The target is a response regulator receiver domain-containing protein from Alphaproteobacteria, and the sequence used here may be just one domain of it. The site is a helix face with a hydrophobic patch at one end and acidic side chains further along, together with nearby loops.

Target sequence: MTPESDTPKLKLLGAALIVEDNPIIAHDTQYILEEIGFSPVEILSNLADGLEKFASLVFSFIILDVQFSDENSLKFAERLTESGAQIILASGYGNPENLPLFLRNQAVIGKPYTKAQIEALVMSSPPHG

The starting design, a 63-residue minibinder with three helices: MKDYDKMSKEEKIEFMRDYIAENYEEFRGEFKAQLGDEATEDEVEEAFDEWIAEVIKRIKKHQ

A model of the two together, with the target as the first chain:
Amino acid sequence: MTPESDTPKLKLLGAALIVEDNPIIAHDTQYILEEIGFSPVEILSNLADGLEKFASLVFSFIILDVQFSDENSLKFAERLTESGAQIILASGYGNPENLPLFLRNQAVIGKPYTKAQIEALVMSSPPHG
Amino acid sequence: MKDYDKMSKEEKIEFMRDYIAENYEEFRGEFKAQLGDEATEDEVEEAFDEWIAEVIKRIKKHQ
């Protein structure tokens, strides 16, 4: 295997995670993130399952439904914030004060997402200002 | 119900329409929140129809 075989291939943006219980939104968003360049793009319909299912997978970009109803969901969300991933909170019209404190500074996007909205977030990974 | 990933294009479109019909209030609430409280019902419905058309295009493009 030559060192140059790595150079011709485009670099992957890394793994992305979609936490969304609406299957239409989740699968459309998966296609959008794959088109942008994330691989793999994983979907969770229940955030609580993430502790077991993704114990060793590291994500670089996460779209997270802001409904947190149980202890396992909160534990997994905390681990995601500690991993250094870019986390985007998906909200309908929820009050930001309903969010756990460790998520209140994250960017928020309205559902359903357009490709343009997601691309803007990916490209603007600089400080929020 | 069949896993979404194993559905044909036609089945995905049919599933989408059925799911939206059965969950209309959830979708309408999300679109209204995206557009803001001042959005009219016509504006919400228009955005919804546009989004549905885009989802269908992506299903068909994906093969």

On the target, P23, I24 and I25 form the hydrophobic patch, with D21 and N22 just before it and K111 and P112 in a neighbouring loop. The helix continues through H27, D28, Y31, I32 and E35. The binder's second helix covers the patch and loops, its third runs from the patch to target E35, and its first meets target H27 through Y4.

Every structure and binding effect below is a model prediction, so none should be taken as an experimental finding. Each trial makes one mutation in the parent sequence, meaning the best design so far.

## Trial 1: V55K

The V55K form of the binder is predicted to grip the target far less tightly, so it is dropped. V55, in the third helix, rests against target D28. Lysine keeps that contact and adds a salt bridge, while binder Q34 gains packing with target P112 and binder E30 loses its packing with target K111. The contacts don't explain so large a loss, though a long, charged side chain may be costly to fit where valine sits.

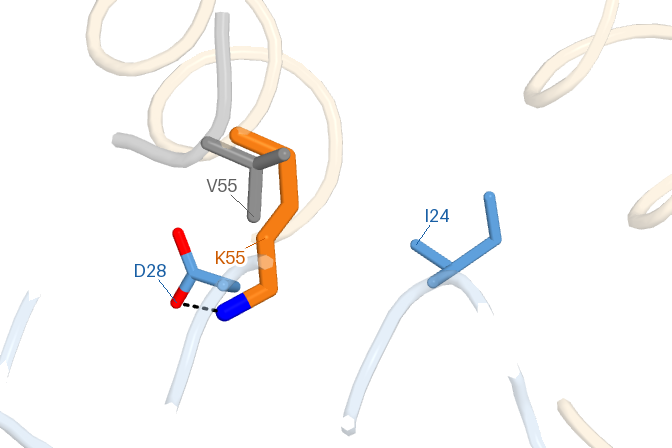
V55K beside target I24 and D28, with the old side chain in gray, the new one in orange and target residues in blue. Dashes in these pictures mark polar contacts in a single prediction; the discussion ignores those that don't recur across predictions.

## Trial 2: D5E

After D5E, the predicted affinity for the target is about the same, and the parent sequence stays. D5, in the first helix, only grazes target H27. Glutamate carries the same charge slightly further and also brushes target Q30, but such light contact probably contributes little.

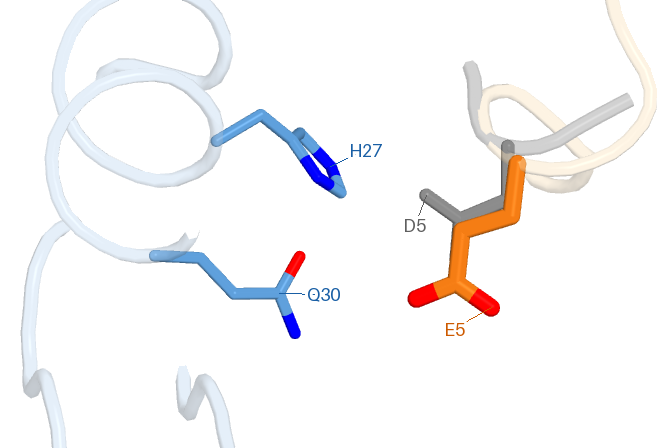
D5E with target H27 and Q30.

## Trial 3: Y19V

The Y19V variant's modelled binding underperforms the parent sequence, so tyrosine stays. From the second helix, Y19 lies across target P23 and I24, whereas valine reaches only I24. Aromatic rings stack well against proline, and losing that cover is the likely cost.

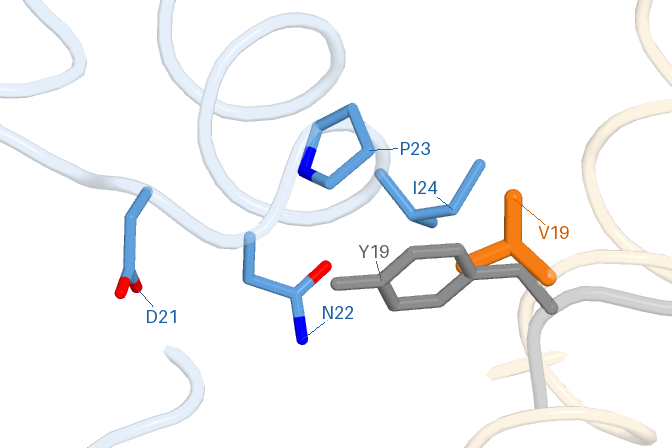
Y19V near target D21, N22, P23 and I24.

## Trial 4: F27Y

The F27Y form is expected to hold the target less tightly and is not kept. F27, in the second helix, nestles against target N22, I24 and I25. Tyrosine trades this packing for a hydrogen bond to N22, and binder Q34 gains one to the backbone of target G110. Accommodating the hydroxyl seems to draw the ring off the hydrophobic patch, at a price the new polar contacts don't repay.

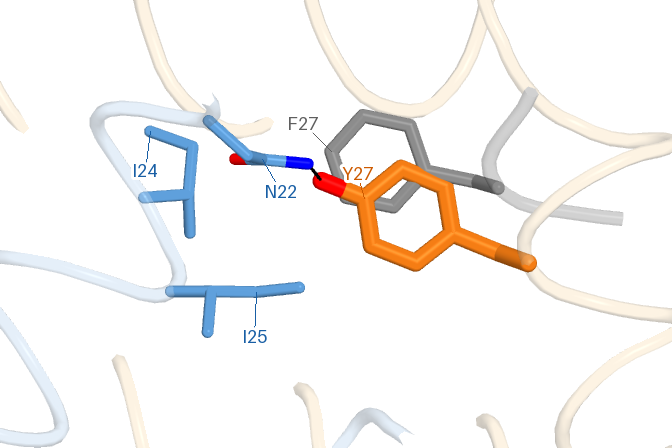
F27Y with target N22, I24 and I25.

## Trial 5: A33F

After A33F, the computed affinity is essentially unchanged, so alanine remains. A33, in the second helix, touches target Y93, and phenylalanine extends that to G92. Binder E30 also picks up contact with both, including a hydrogen bond to the Y93 backbone, but binder F27 loses target I25. The gains on this loop may simply offset the loss at the patch.

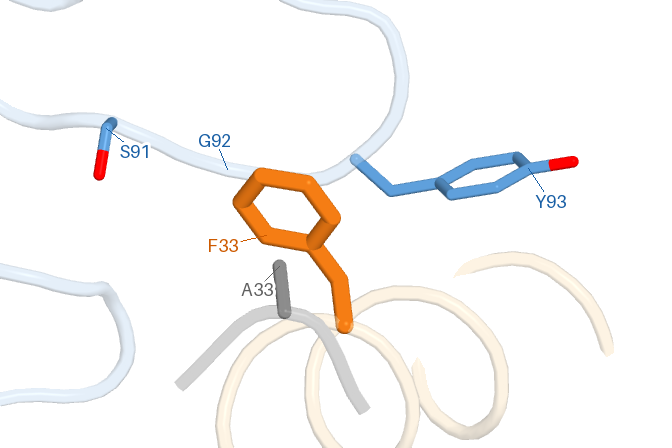
A33F beside target S91, G92 and Y93.

## Trial 6: E26Q

The E26Q variant's predicted binding parallels that of the parent sequence, which is retained. E26, in the second helix, puts a negative charge close to target D21. Neutral glutamine removes that pairing but finds no lasting contact, while binder H62 settles against target E35. The repulsion is presumably mild, perhaps because water screens it.

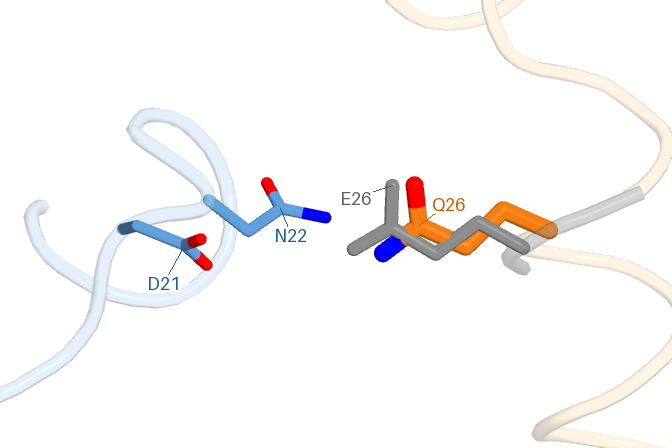
E26Q near target D21 and N22.

## Trial 7: V55I

The V55I form is predicted to grip less tightly, so valine stays. Isoleucine sits against target D28 just as valine does, and the contacts give no clear cause. Since both lysine and isoleucine are larger than valine and both fare worse, limited room is a reasonable guess.

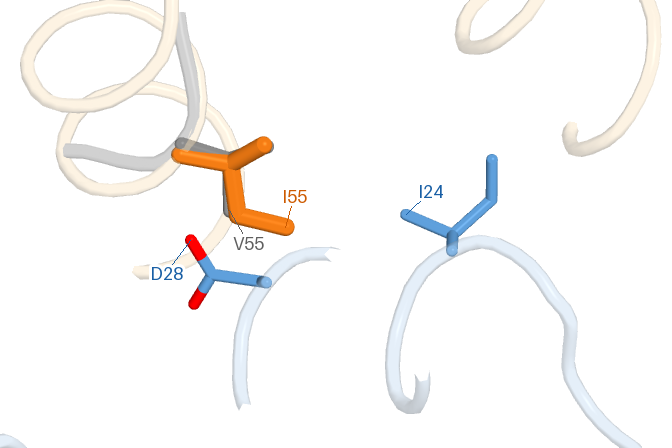
V55I with target I24 and D28.

## Trial 8: R58Y

After R58Y, the predicted affinity is far lower, and the mutation is discarded. R58, in the third helix, forms a salt bridge with target D28 and lies along Y31 and I32. Arginine suits this mixed surface because it combines a positive tip with a long side chain that can pack. The variant cannot be placed reliably on the target, so blaming the loss of those features is an inference from the parent alone.

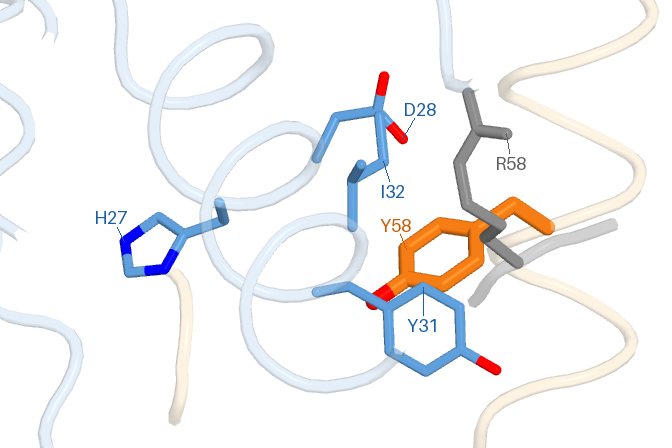
R58Y with target H27, D28, Y31 and I32.

## Trial 9: F15L

In modelled binding, the F15L variant falls short of the parent sequence and is set aside. F15, in the second helix, covers target P23 and I24, while leucine only skims I24. Being hydrophobic appears insufficient here without the reach and flat face of a ring.

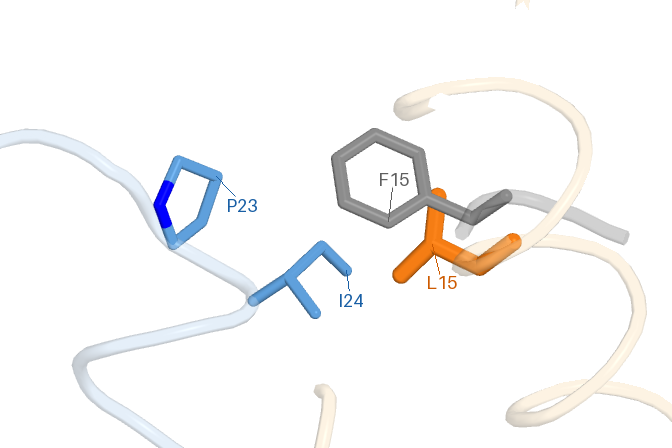
F15L beside target P23 and I24.

## Trial 10: M16W

The M16W form is computed to hold the target far less tightly, so methionine stays. M16, in the second helix, contacts target I24. Tryptophan touches both I24 and I25, but the binder shifts on the target. Binder Y19 leaves target P23 and gains I25, and binder F27 leaves target N22 and I24 for P112. The rigid indole probably cannot fit where flexible methionine does, and so displaces the neighbouring rings.

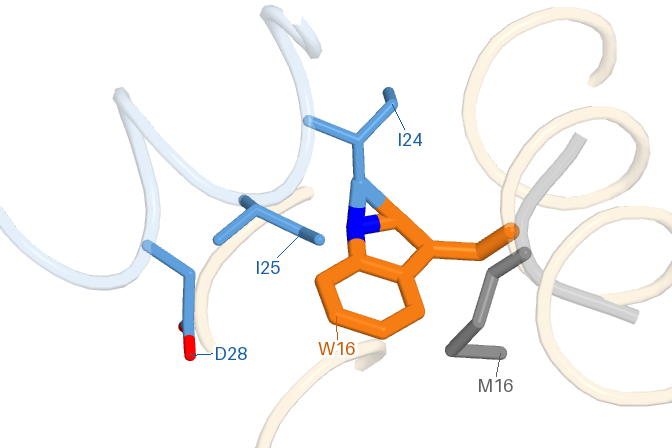
M16W with target I24, I25 and D28, with the old binder superimposed on the new pose.

## Trial 11: E30M

After E30M, the predicted affinity is higher, and this variant becomes the parent sequence. E30, in the second helix, lies against target K111 and forms a salt bridge with it. Methionine gives up the bridge, stays against K111 and also reaches target I25. Exposed salt bridges often earn little because water competes for both partners, so covering more of the hydrophobic patch is plausibly the better trade.

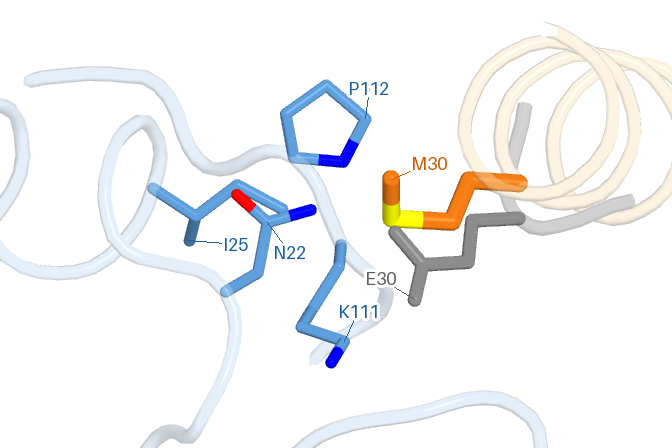
E30M among target N22, I25, K111 and P112.

## Trial 12: F15Y

The F15Y variant's computed binding roughly matches the parent sequence, so phenylalanine is retained. Either ring covers target P23 and I24. Taken with F15L, this suggests that the ring matters at position 15 and that a hydroxyl can be accommodated, unlike at binder position 27.

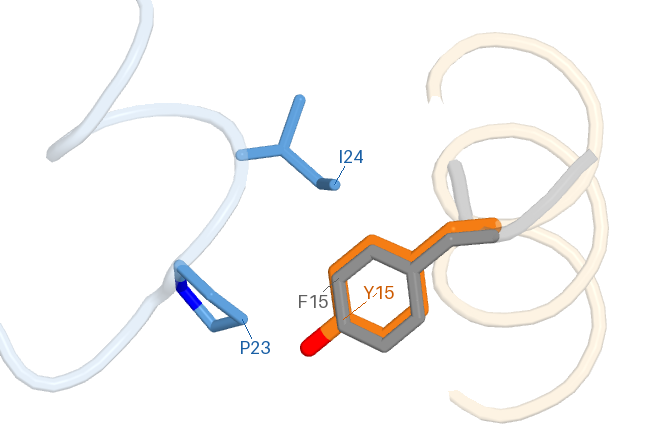
F15Y with target P23 and I24.

## Trial 13: R58Y

The R58Y form, now made alongside M30, is predicted to grip less tightly, and arginine stays. Tyrosine keeps contact with target Y31 but loses I32 and D28, salt bridge included. Binder K12 also loses a hydrogen bond it makes to target Y31 in this parent. New contacts from binder Y19 to target N22 and binder K61 to target Y31 apparently don't compensate. Both trials at this position point to a need for arginine's charge and reach.

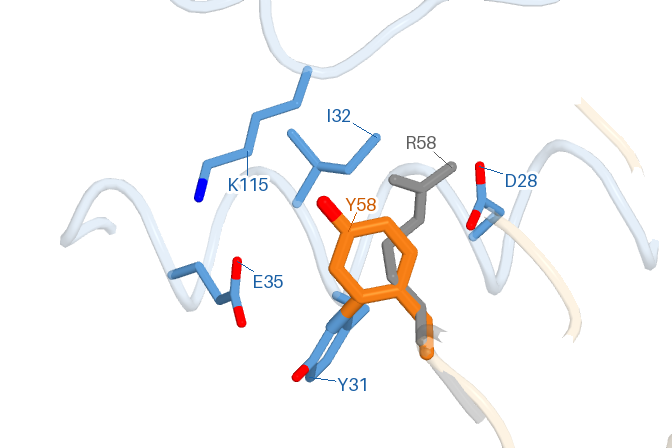
R58Y with target D28, Y31, I32, E35 and K115.

## Trial 14: M1S

After M1S, the modelled affinity is higher, so S1 joins M30 in the parent sequence. The methionine at the binder's N-terminus has no persistent contact with the target, whereas serine makes a backbone hydrogen bond to target H27. Because the bond comes from the main chain, the small residue may help by letting the terminus settle closer.

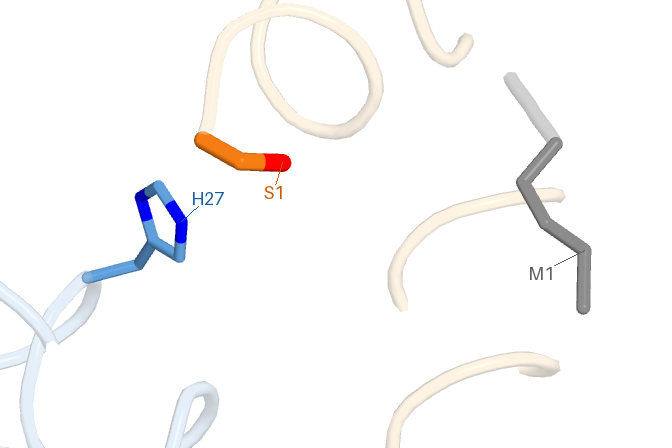
M1S beside target H27, with the old binder superimposed on the new pose.

## Trial 15: F27L

The F27L variant's predicted binding underperforms the parent sequence, so phenylalanine stays. In this parent F27 rests against target N22 and I24, while leucine only brushes N22. Elsewhere, binder E26 leaves target D21 and makes a backbone hydrogen bond to target Y93, and binder V55 gains contact with target I24. As with tyrosine, losing the ring's contact with I24 seems to outweigh the additions.

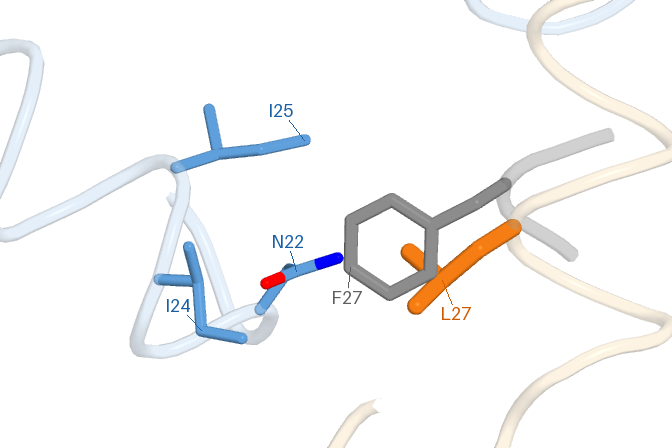
F27L near target N22, I24 and I25.

## Trial 16: W51Y

The W51Y form is expected to grip about as tightly, and the parent sequence is kept. W51, in the third helix, spans target I24, I25 and P112, but tyrosine retains only P112. The contacts don't explain why this costs so little, although the second helix may already cover the isoleucines well enough.

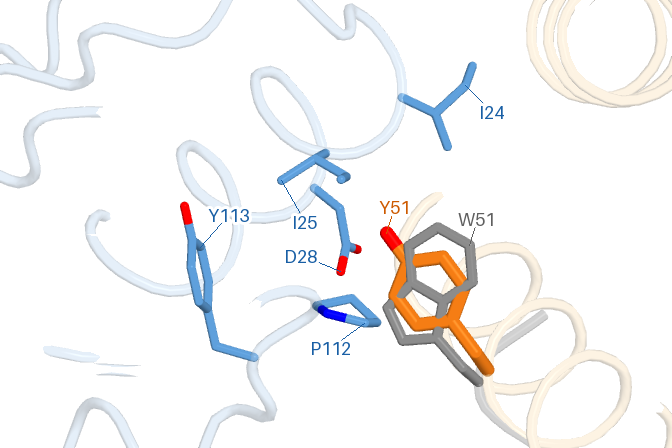
W51Y with target I24, I25, D28, P112 and Y113.

## The resulting design

The best design carries E30M and M1S. It is predicted to bind far better than the starting design, and its interface is modelled with confidence.

Final sequence: SKDYDKMSKEEKIEFMRDYIAENYEEFRGMFKAQLGDEATEDEVEEAFDEWIAEVIKRIKKHQ

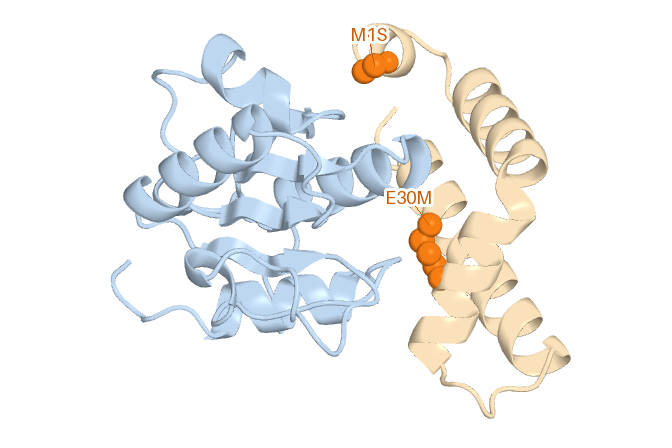
The whole final complex, with the target in pale blue, the binder in pale orange and the side chains changed by M1S and E30M as orange spheres.

## What this target wants

The predictions favor close hydrophobic cover of target P23, I24 and I25. On the binder, that means aromatic rings at 15 and 19, phenylalanine at 27, and flexible methionines at 16 and 30. Position 15 accepts phenylalanine or tyrosine, and position 51 accepts tryptophan or tyrosine against target P112.

Further along the target helix, they favor a compact valine at binder position 55 and an arginine at 58 that pairs with target D28 while lying along Y31 and I32. Serine is preferred to methionine at position 1, near target H27. The mutations tried at binder positions 5, 26 and 33 make little difference.

The predictions argue against replacing the rings at 15, 19 or 27 with smaller aliphatic side chains, adding bulk at 16 or 55, and putting tyrosine at 27 or 58. On this surface, a new salt bridge or hydrogen bond is not expected to help if it disturbs the existing fit.